Designing a nanobody against a TetR family regulator

The surface our nanobody covers is mostly helical: two stretches of the target chain present leucines and isoleucines, along with exposed backbone and some positive charge. The target is a TetR family transcriptional regulator from Gammaproteobacteria. Every structure and outcome here comes from computational prediction and assessment of the interface, not from measurement.

Target sequence: MTTQSQESRRIVASLAHRVGPNADSARIAQALATTLQDMDAALAPIIGNQGVVALYRRSLHLCTARHPQFAATCASVPASMDVLALGSVLVEQSDADALLFSEVMLTIFYELLTTLIGPSLTARLLRDVWGPSLSDTPSQEISP

Starting nanobody: EVQLVESGGGLVQAGGSLRLSCVASGIDVENGIIAWYRQPPGNERDWVATIFSEFTNYADSVKGRFTVSRDNAKNTLYLQMNSLEPEDTATYYCWDFMGDIWGQGTLVTVSS

Computed backbone of the complex, before any changes:
Amino acid sequence: MTTQSQESRRIVASLAHRVGPNADSARIAQALATTLQDMDAALAPIIGNQGVVALYRRSLHLCTARHPQFAATCASVPASMDVLALGSVLVEQSDADALLFSEVMLTIFYELLTTLIGPSLTARLLRDVWGPSLSDTPSQEISP
Amino acid sequence: EVQLVESGGGLVQAGGSLRLSCVASGIDVENGIIAWYRQPPGNERDWVATIFSEFTNYADSVKGRFTVSRDNAKNTLYLQMNSLEPEDTATYYCWDFMGDIWGQGTLVTVSS
Repeated sequence: MTTQSQESRRIVASLAHRVGPNADSARIAQALATTLQDMDAALAPIIGNQGVVALYRRSLHLCTARHPQFAATCASVPASMDVLALGSVLVEQSDADALLFSEVMLTIFYELLTTLIGPSLTARLLRDVWGPSLSDTPSQEISP
Repeated sequence: EVQLVESGGGLVQAGGSLRLSCVASGIDVENGIIAWYRQPPGNERDWVATIFSEFTNYADSVKGRFTVSRDNAKNTLYLQMNSLEPEDTATYYCWDFMGDIWGQGTLVTVSS
């Protein structure tokens, strides 16, 4: 709970940093798409493309189950992790709904990854996806 | 429709070995994403190991002692547990990630 709750707050803060204050749904959609692309790049070499797609599909399912207000949104998004199609769906949402959906999706994705590969590997693989946001030194963030 | 049945648990002395089985139906273990978890008495379920496709990983506490494998012809996953310690005492479960389905578990007791 505490470690997972701490990571959820870090994910939310990283997304907030990427979108900035008063972001519209288009900016939010772009931030989510960029974040998902960064996660795919970090994870695919380790768990394979099939593993990343499985996490994405399971995340969409749980998003609908836990937040029924997003059922129509999730039904419109292809299960193939098509970030352009996802962005097109989100720009049709209110700014508040686009932001909440993005936070929920990323949080669920992280939780599911932890259940599959364990917390230590999850944290290491995704460090650079959100590590340079609010918790890091702002002058320079060079990942190895 | 997906069912997972664990077996092979029992009482074993510290330093001993045991092999657990997870027989699947409704899903192919070859293409499935399945993990082993364990629940020590009075505690929460802890991740033990995962195998799917080309990926395997283990909890730090079992690395080097536990090995996951599968037999696609029998649609079965295995957990080979060596150098068992009393701290390995737990009910062991396999878990289907896509269906969120748990087996009923098999008890392993490691005596000192």

Numbering is sequential along each chain, without an antibody scheme. The starting binder uses all three binding loops, CDR1 to CDR3, while its framework residues Y37 and W47 hydrogen-bond to the target's backbone. Each variant is made from, and compared with, the best design so far, the incumbent.

1. We begin with S to G at position 53 in CDR2 and D to S at position 100 in CDR3. The serine has no steady contact; the aspartate forms a salt bridge with target R58. The variant ranks far lower, with no reliable pose. Lost charge pairing or a looser loop could be responsible.

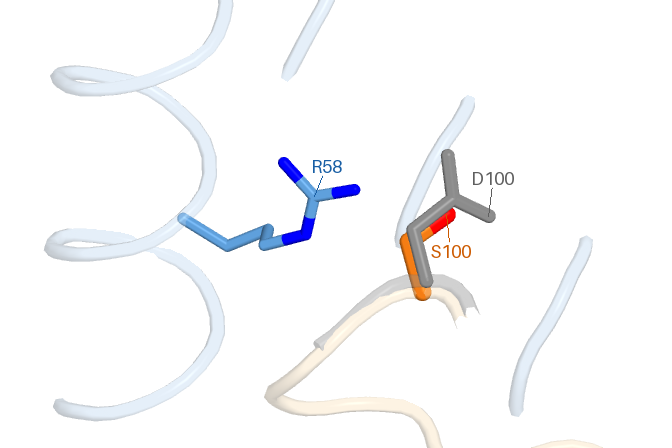
D to S at position 100 near target R58, overlaid on the earlier pose, with the old side chain gray, the new orange and the target blue. These views use one predicted model apiece and draw its polar contacts as dashes; the text goes by what most predictions agree on, which may be fewer bonds.

2. Next is F to Y at position 52, where the CDR2 ring rests against target I47 and G51. This is a much poorer predicted binder, and it cannot be placed with confidence. Only a hydroxyl is added, so this spot probably resists extra polarity or length.

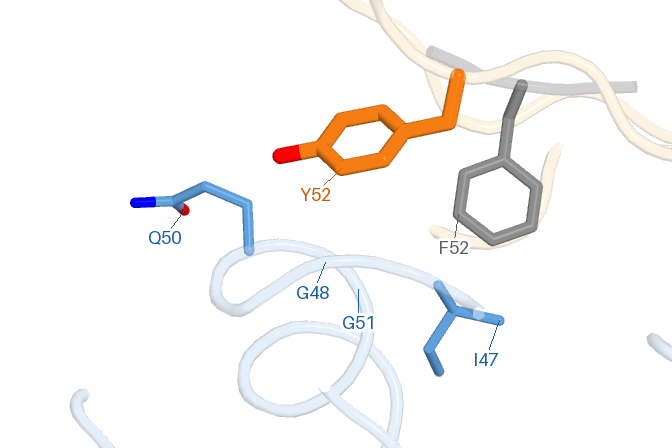
F to Y at position 52, with target I47, G48, Q50 and G51.

3. Now F to Y at position 52 joins T to H at position 50 in CDR2 and M to R at position 98 in CDR3. The threonine touches target L116 and hydrogen-bonds to its backbone; the methionine meets target A54. The variant badly underperforms in silico, again without a dependable pose. The tyrosine alone could explain that.

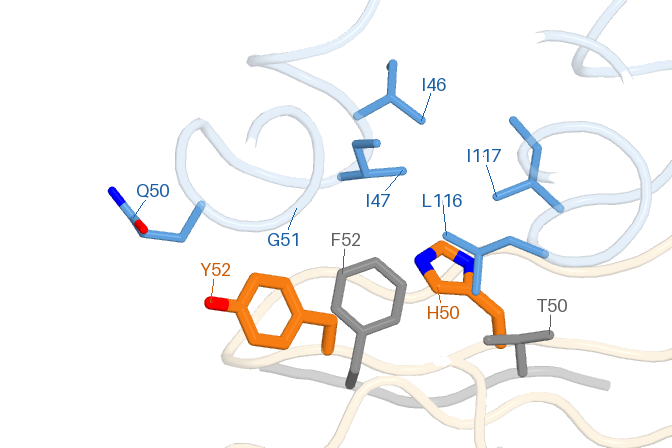
T to H at position 50 and F to Y at position 52, with target I47, G51 and L116.

4. We try N to S at position 31 in CDR1 and M to E at position 98. The asparagine grazes target Q50, and the methionine lies against target A54. This variant ranks higher and becomes the incumbent. The backbone of binder S31 hydrogen-bonds to Q50, while binder E98 keeps the A54 contact and adds a salt bridge to target R57. Either polar link may account for the gain.

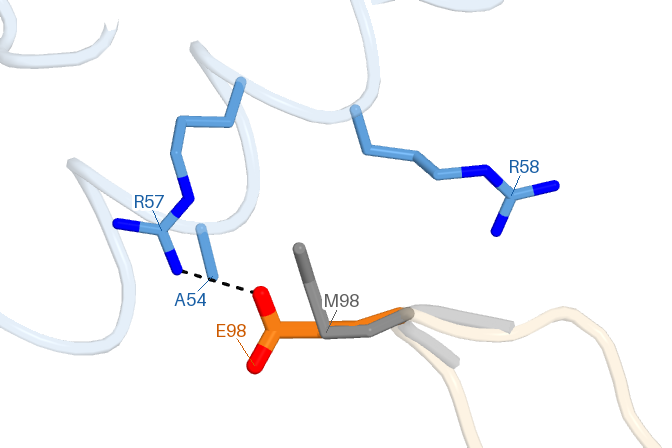
M to E at position 98, with target A54, R57 and R58.

5. Carrying both swaps, we make S to Q at position 53, where the serine only brushes target Q50. The result ranks much lower and has no convincing pose. So faint a contact doesn't explain this; perhaps the larger side chain disturbs the shape of CDR2.

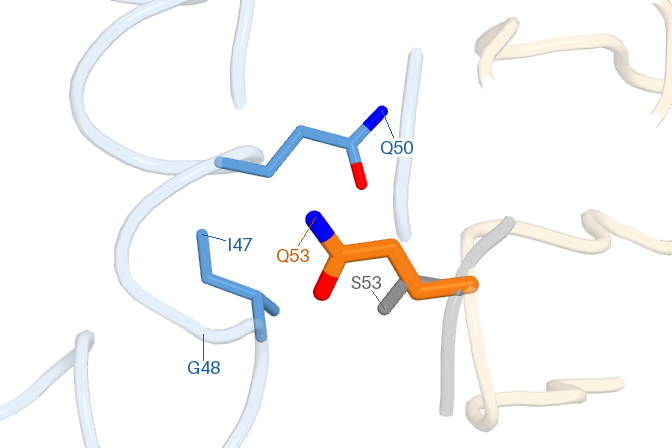
S to Q at position 53, overlaid on the earlier pose near target I47, G48 and Q50.

6. Three swaps come together: I to L at position 33, T to G at position 50 and F to E at position 97. All three old residues, one from each loop, touch target L116. The CDR3 phenylalanine also contacts target A54, L55, R58 and L112. The variant ranks about level, and the incumbent stays. The pose shifts: binder E97 forms a salt bridge with target R66 and a hydrogen bond with target T115, but approaches the target's like-charged E111. Binder L33 gains target L112 and T115, while binder G50 and Y37 lack the earlier hydrogen bonds. Gains and losses plausibly cancel.

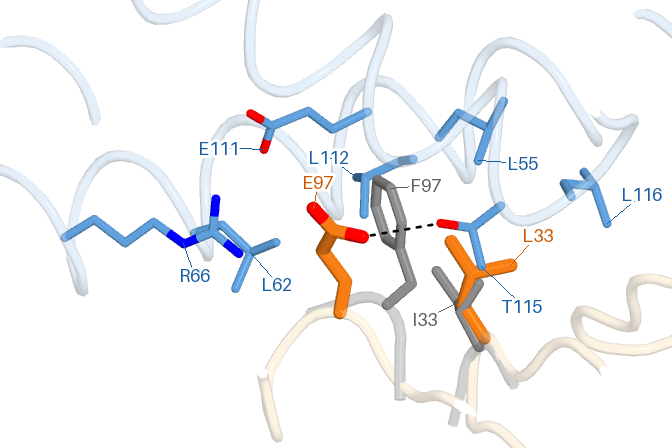
F to E at position 97 and I to L at position 33, with the old binder overlaid on the new pose near target R66, E111, L112 and T115.

7. Here we pair N to Y at position 57 with F to G at position 97. The CDR2 asparagine hydrogen-bonds to the backbone of target I117; the phenylalanine spans both target stretches. This is a poorer predicted binder. In a different pose, binder Y57 contacts target I47, L116 and I117, while binder G97 scarcely reaches target T115. Losing the phenylalanine is a plausible cause, though the swaps aren't separated.

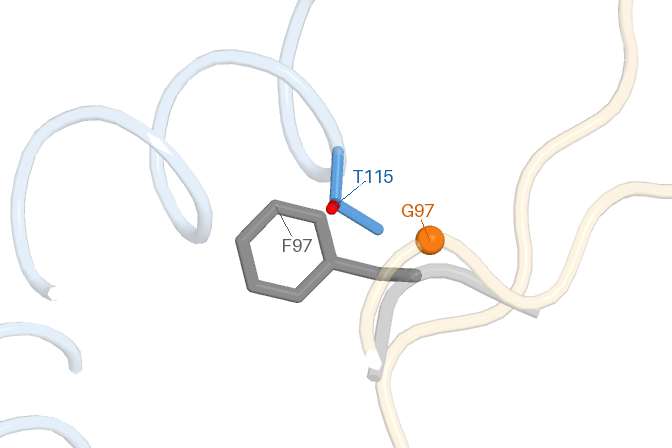
F to G at position 97 near target T115, with the old binder overlaid on the new pose.

8. Consider G to T at position 32 with F to D at position 52. The CDR1 glycine skims target Q50, and the ring covers target I47 and G51. The pair underperforms heavily in silico, leaving no trustworthy pose. A charge against that nonpolar patch is probably costly, though the threonine may contribute.

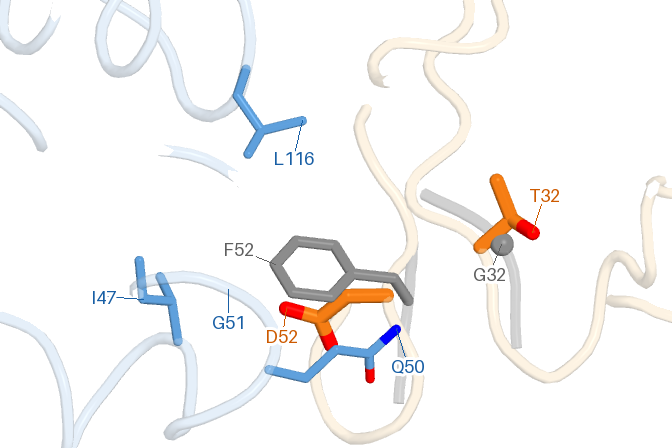
F to D at position 52 and G to T at position 32, overlaid on the earlier pose near target I47, Q50 and G51.

9. We combine S to T at position 53 with D to A at position 100. The serine lightly touches target Q50; the aspartate lies against target R58 and pairs with its charge. The variant ranks far lower, its placement uncertain. As in the first variant, we can't tell a lost salt bridge from a disturbed CDR2.

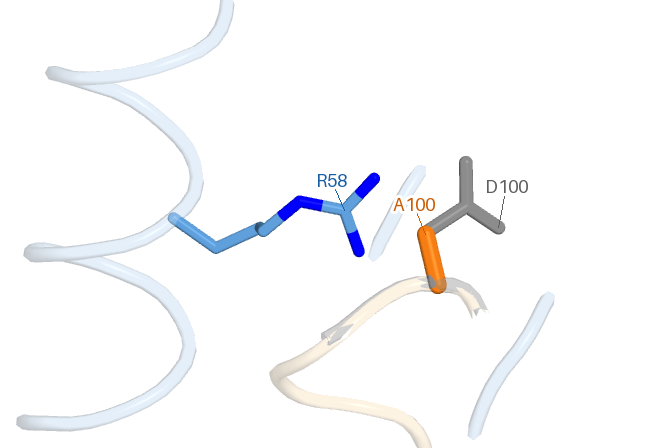
D to A at position 100, overlaid on the earlier pose near target R58.

10. Now comes N to F at position 57, replacing the asparagine that hydrogen-bonds to the backbone of target I117. This is a far better predicted binder, and our new incumbent. The ring settles against target I46, I47, I117 and L121, while binder F55 gives up the last two and gains target G48. Covering this hydrophobic cluster appears to be worth more than the hydrogen bond.

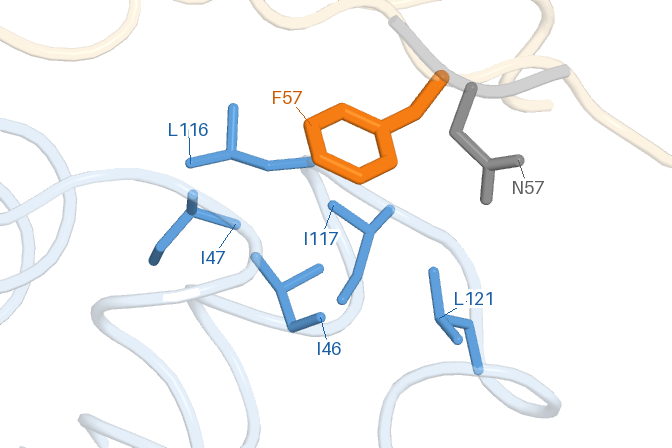
N to F at position 57, with target I46, I47, I117 and L121.

11. With binder F57 in place, we test F to G at position 97 alone. The old ring touches target A54, L55, R58, L112 and L116. The variant ranks much lower, and no clear pose emerges. Glycine likely leaves that largely nonpolar surface uncovered, and may also loosen CDR3.

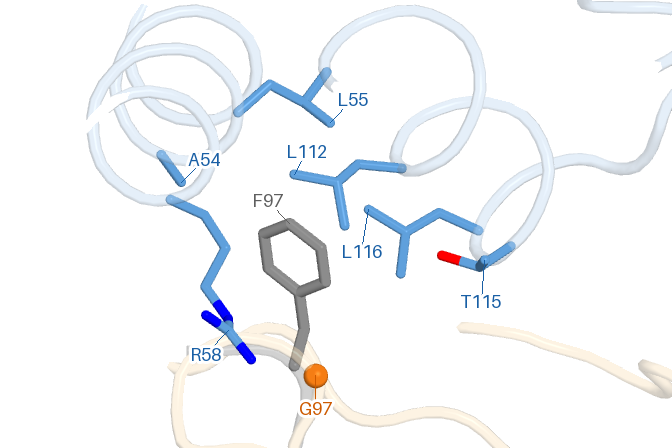
F to G at position 97, overlaid on the earlier pose near target A54, L55, R58, L112 and L116.

12. Staying in CDR3, we make F to T at position 97, E to K at position 98 and D to L at position 100. The ring covers that same surface, and the acids pair with target R57 and R58, respectively. We get a far poorer predicted binder with no credible pose. Reduced packing, lost salt bridges and a lysine facing arginines could each contribute.

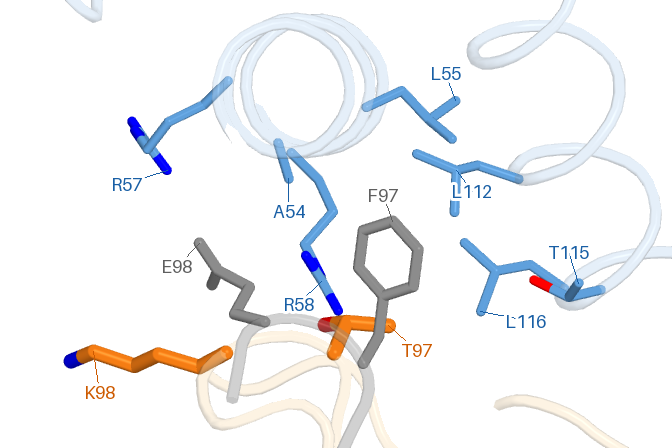
F to T at position 97 and E to K at position 98, overlaid on the earlier pose near target L55, R57, R58 and L112.

13. This variant has S to R at position 31, F to I at position 52 and T to I at position 56 in CDR2. In the incumbent, the serine and threonine lack steady contacts, while the ring touches target I47, G51 and L116. It outperforms the incumbent in silico, so all three swaps carry forward. Binder R31 hydrogen-bonds through its backbone to target Q50, binder I52 keeps only target I47, and binder I56 has no steady partner. No single swap can take the credit, but position 52 evidently accepts a smaller hydrophobic residue.

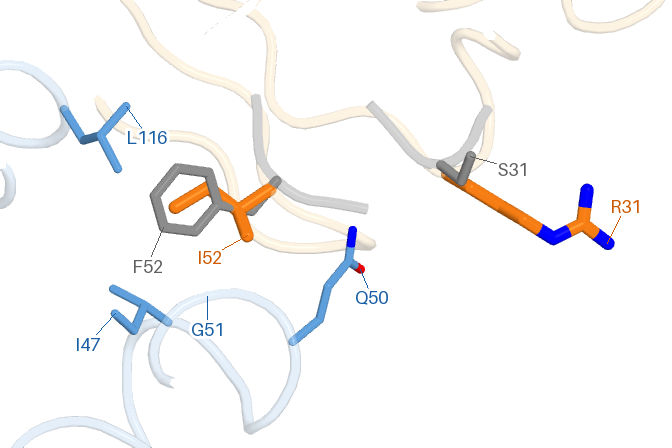
F to I at position 52 and S to R at position 31, with target I47, Q50, G51 and L116.

14. In CDR1, we try R to Q at position 31 and I to V at position 33. The arginine's backbone bonds to target Q50, and the isoleucine leans on target L116. The ranking hardly moves, so we keep the incumbent. Both contacts survive, presumably because one uses backbone and valine is hydrophobic enough for the other.

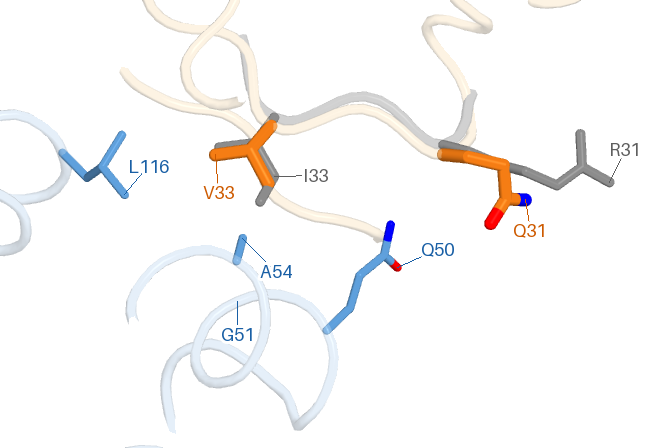
I to V at position 33 and R to Q at position 31, with target Q50 and L116.

15. Between those sites, we make G to A at position 32, where the glycine just grazes target Q50. The variant performs comparably in silico and isn't adopted. Alanine makes the same faint contact, suggesting that its methyl fits but adds little.

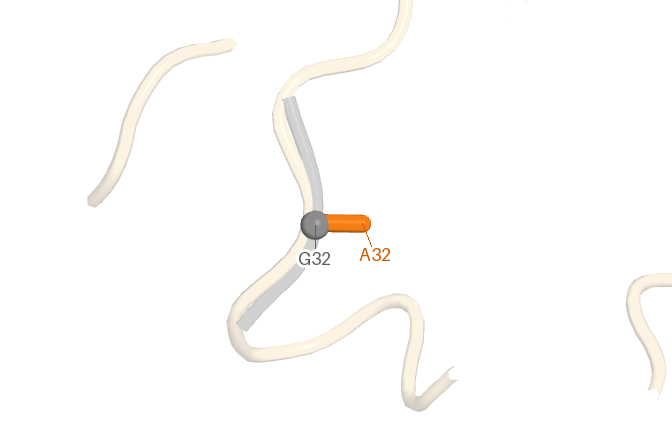
G to A at position 32, with no target residue close enough to draw.

16. We turn to F to L at position 55, whose CDR2 ring lies against target I46, I47 and G48. This is an about equal predicted binder, and the incumbent stands. Leucine retains only target I47, perhaps enough now that binder F57 covers the neighbouring cluster.

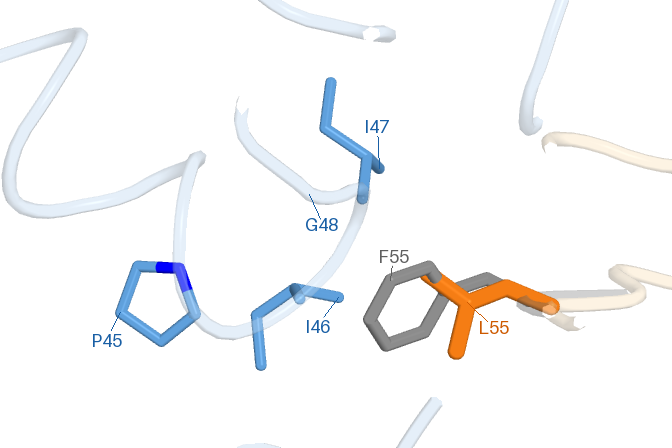
F to L at position 55, with target P45, I46, I47 and G48.

The best design overall is variant 13, which ranks far higher than the start and has a confidently predicted interface. Its new residues are R31, I52, I56, F57 and E98.

Final sequence: EVQLVESGGGLVQAGGSLRLSCVASGIDVERGIIAWYRQPPGNERDWVATIISEFIFYADSVKGRFTVSRDNAKNTLYLQMNSLEPEDTATYYCWDFEGDIWGQGTLVTVSS

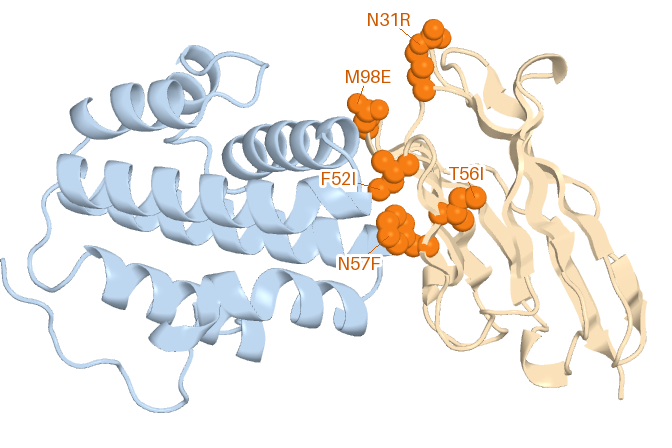
The final complex, with the target pale blue, the binder pale orange and side chains that differ from the start as orange spheres.

So what does this target want? The predictions favor hydrophobic coverage of two patches: binder F57 on target I46, I47, I117 and L121, and binder F97 on target A54, L55, R58, L112 and L116. Nonpolar side chains at binder positions 33, 52 and 55 support them, with some freedom in size. Binder Y37, W47 and T50 hydrogen-bond to the backbone of target T115 and L116, though none is tested alone.

Acids at binder positions 98 and 100 suit the nearby target arginines, but that evidence is weaker: neither is changed alone, and neither salt bridge appears in the final model. The predictions disfavor tyrosine, and probably a charge, at binder position 52, as well as glycine at 97. They also favor leaving binder S53 in place, since every variant that changes it ranks far lower.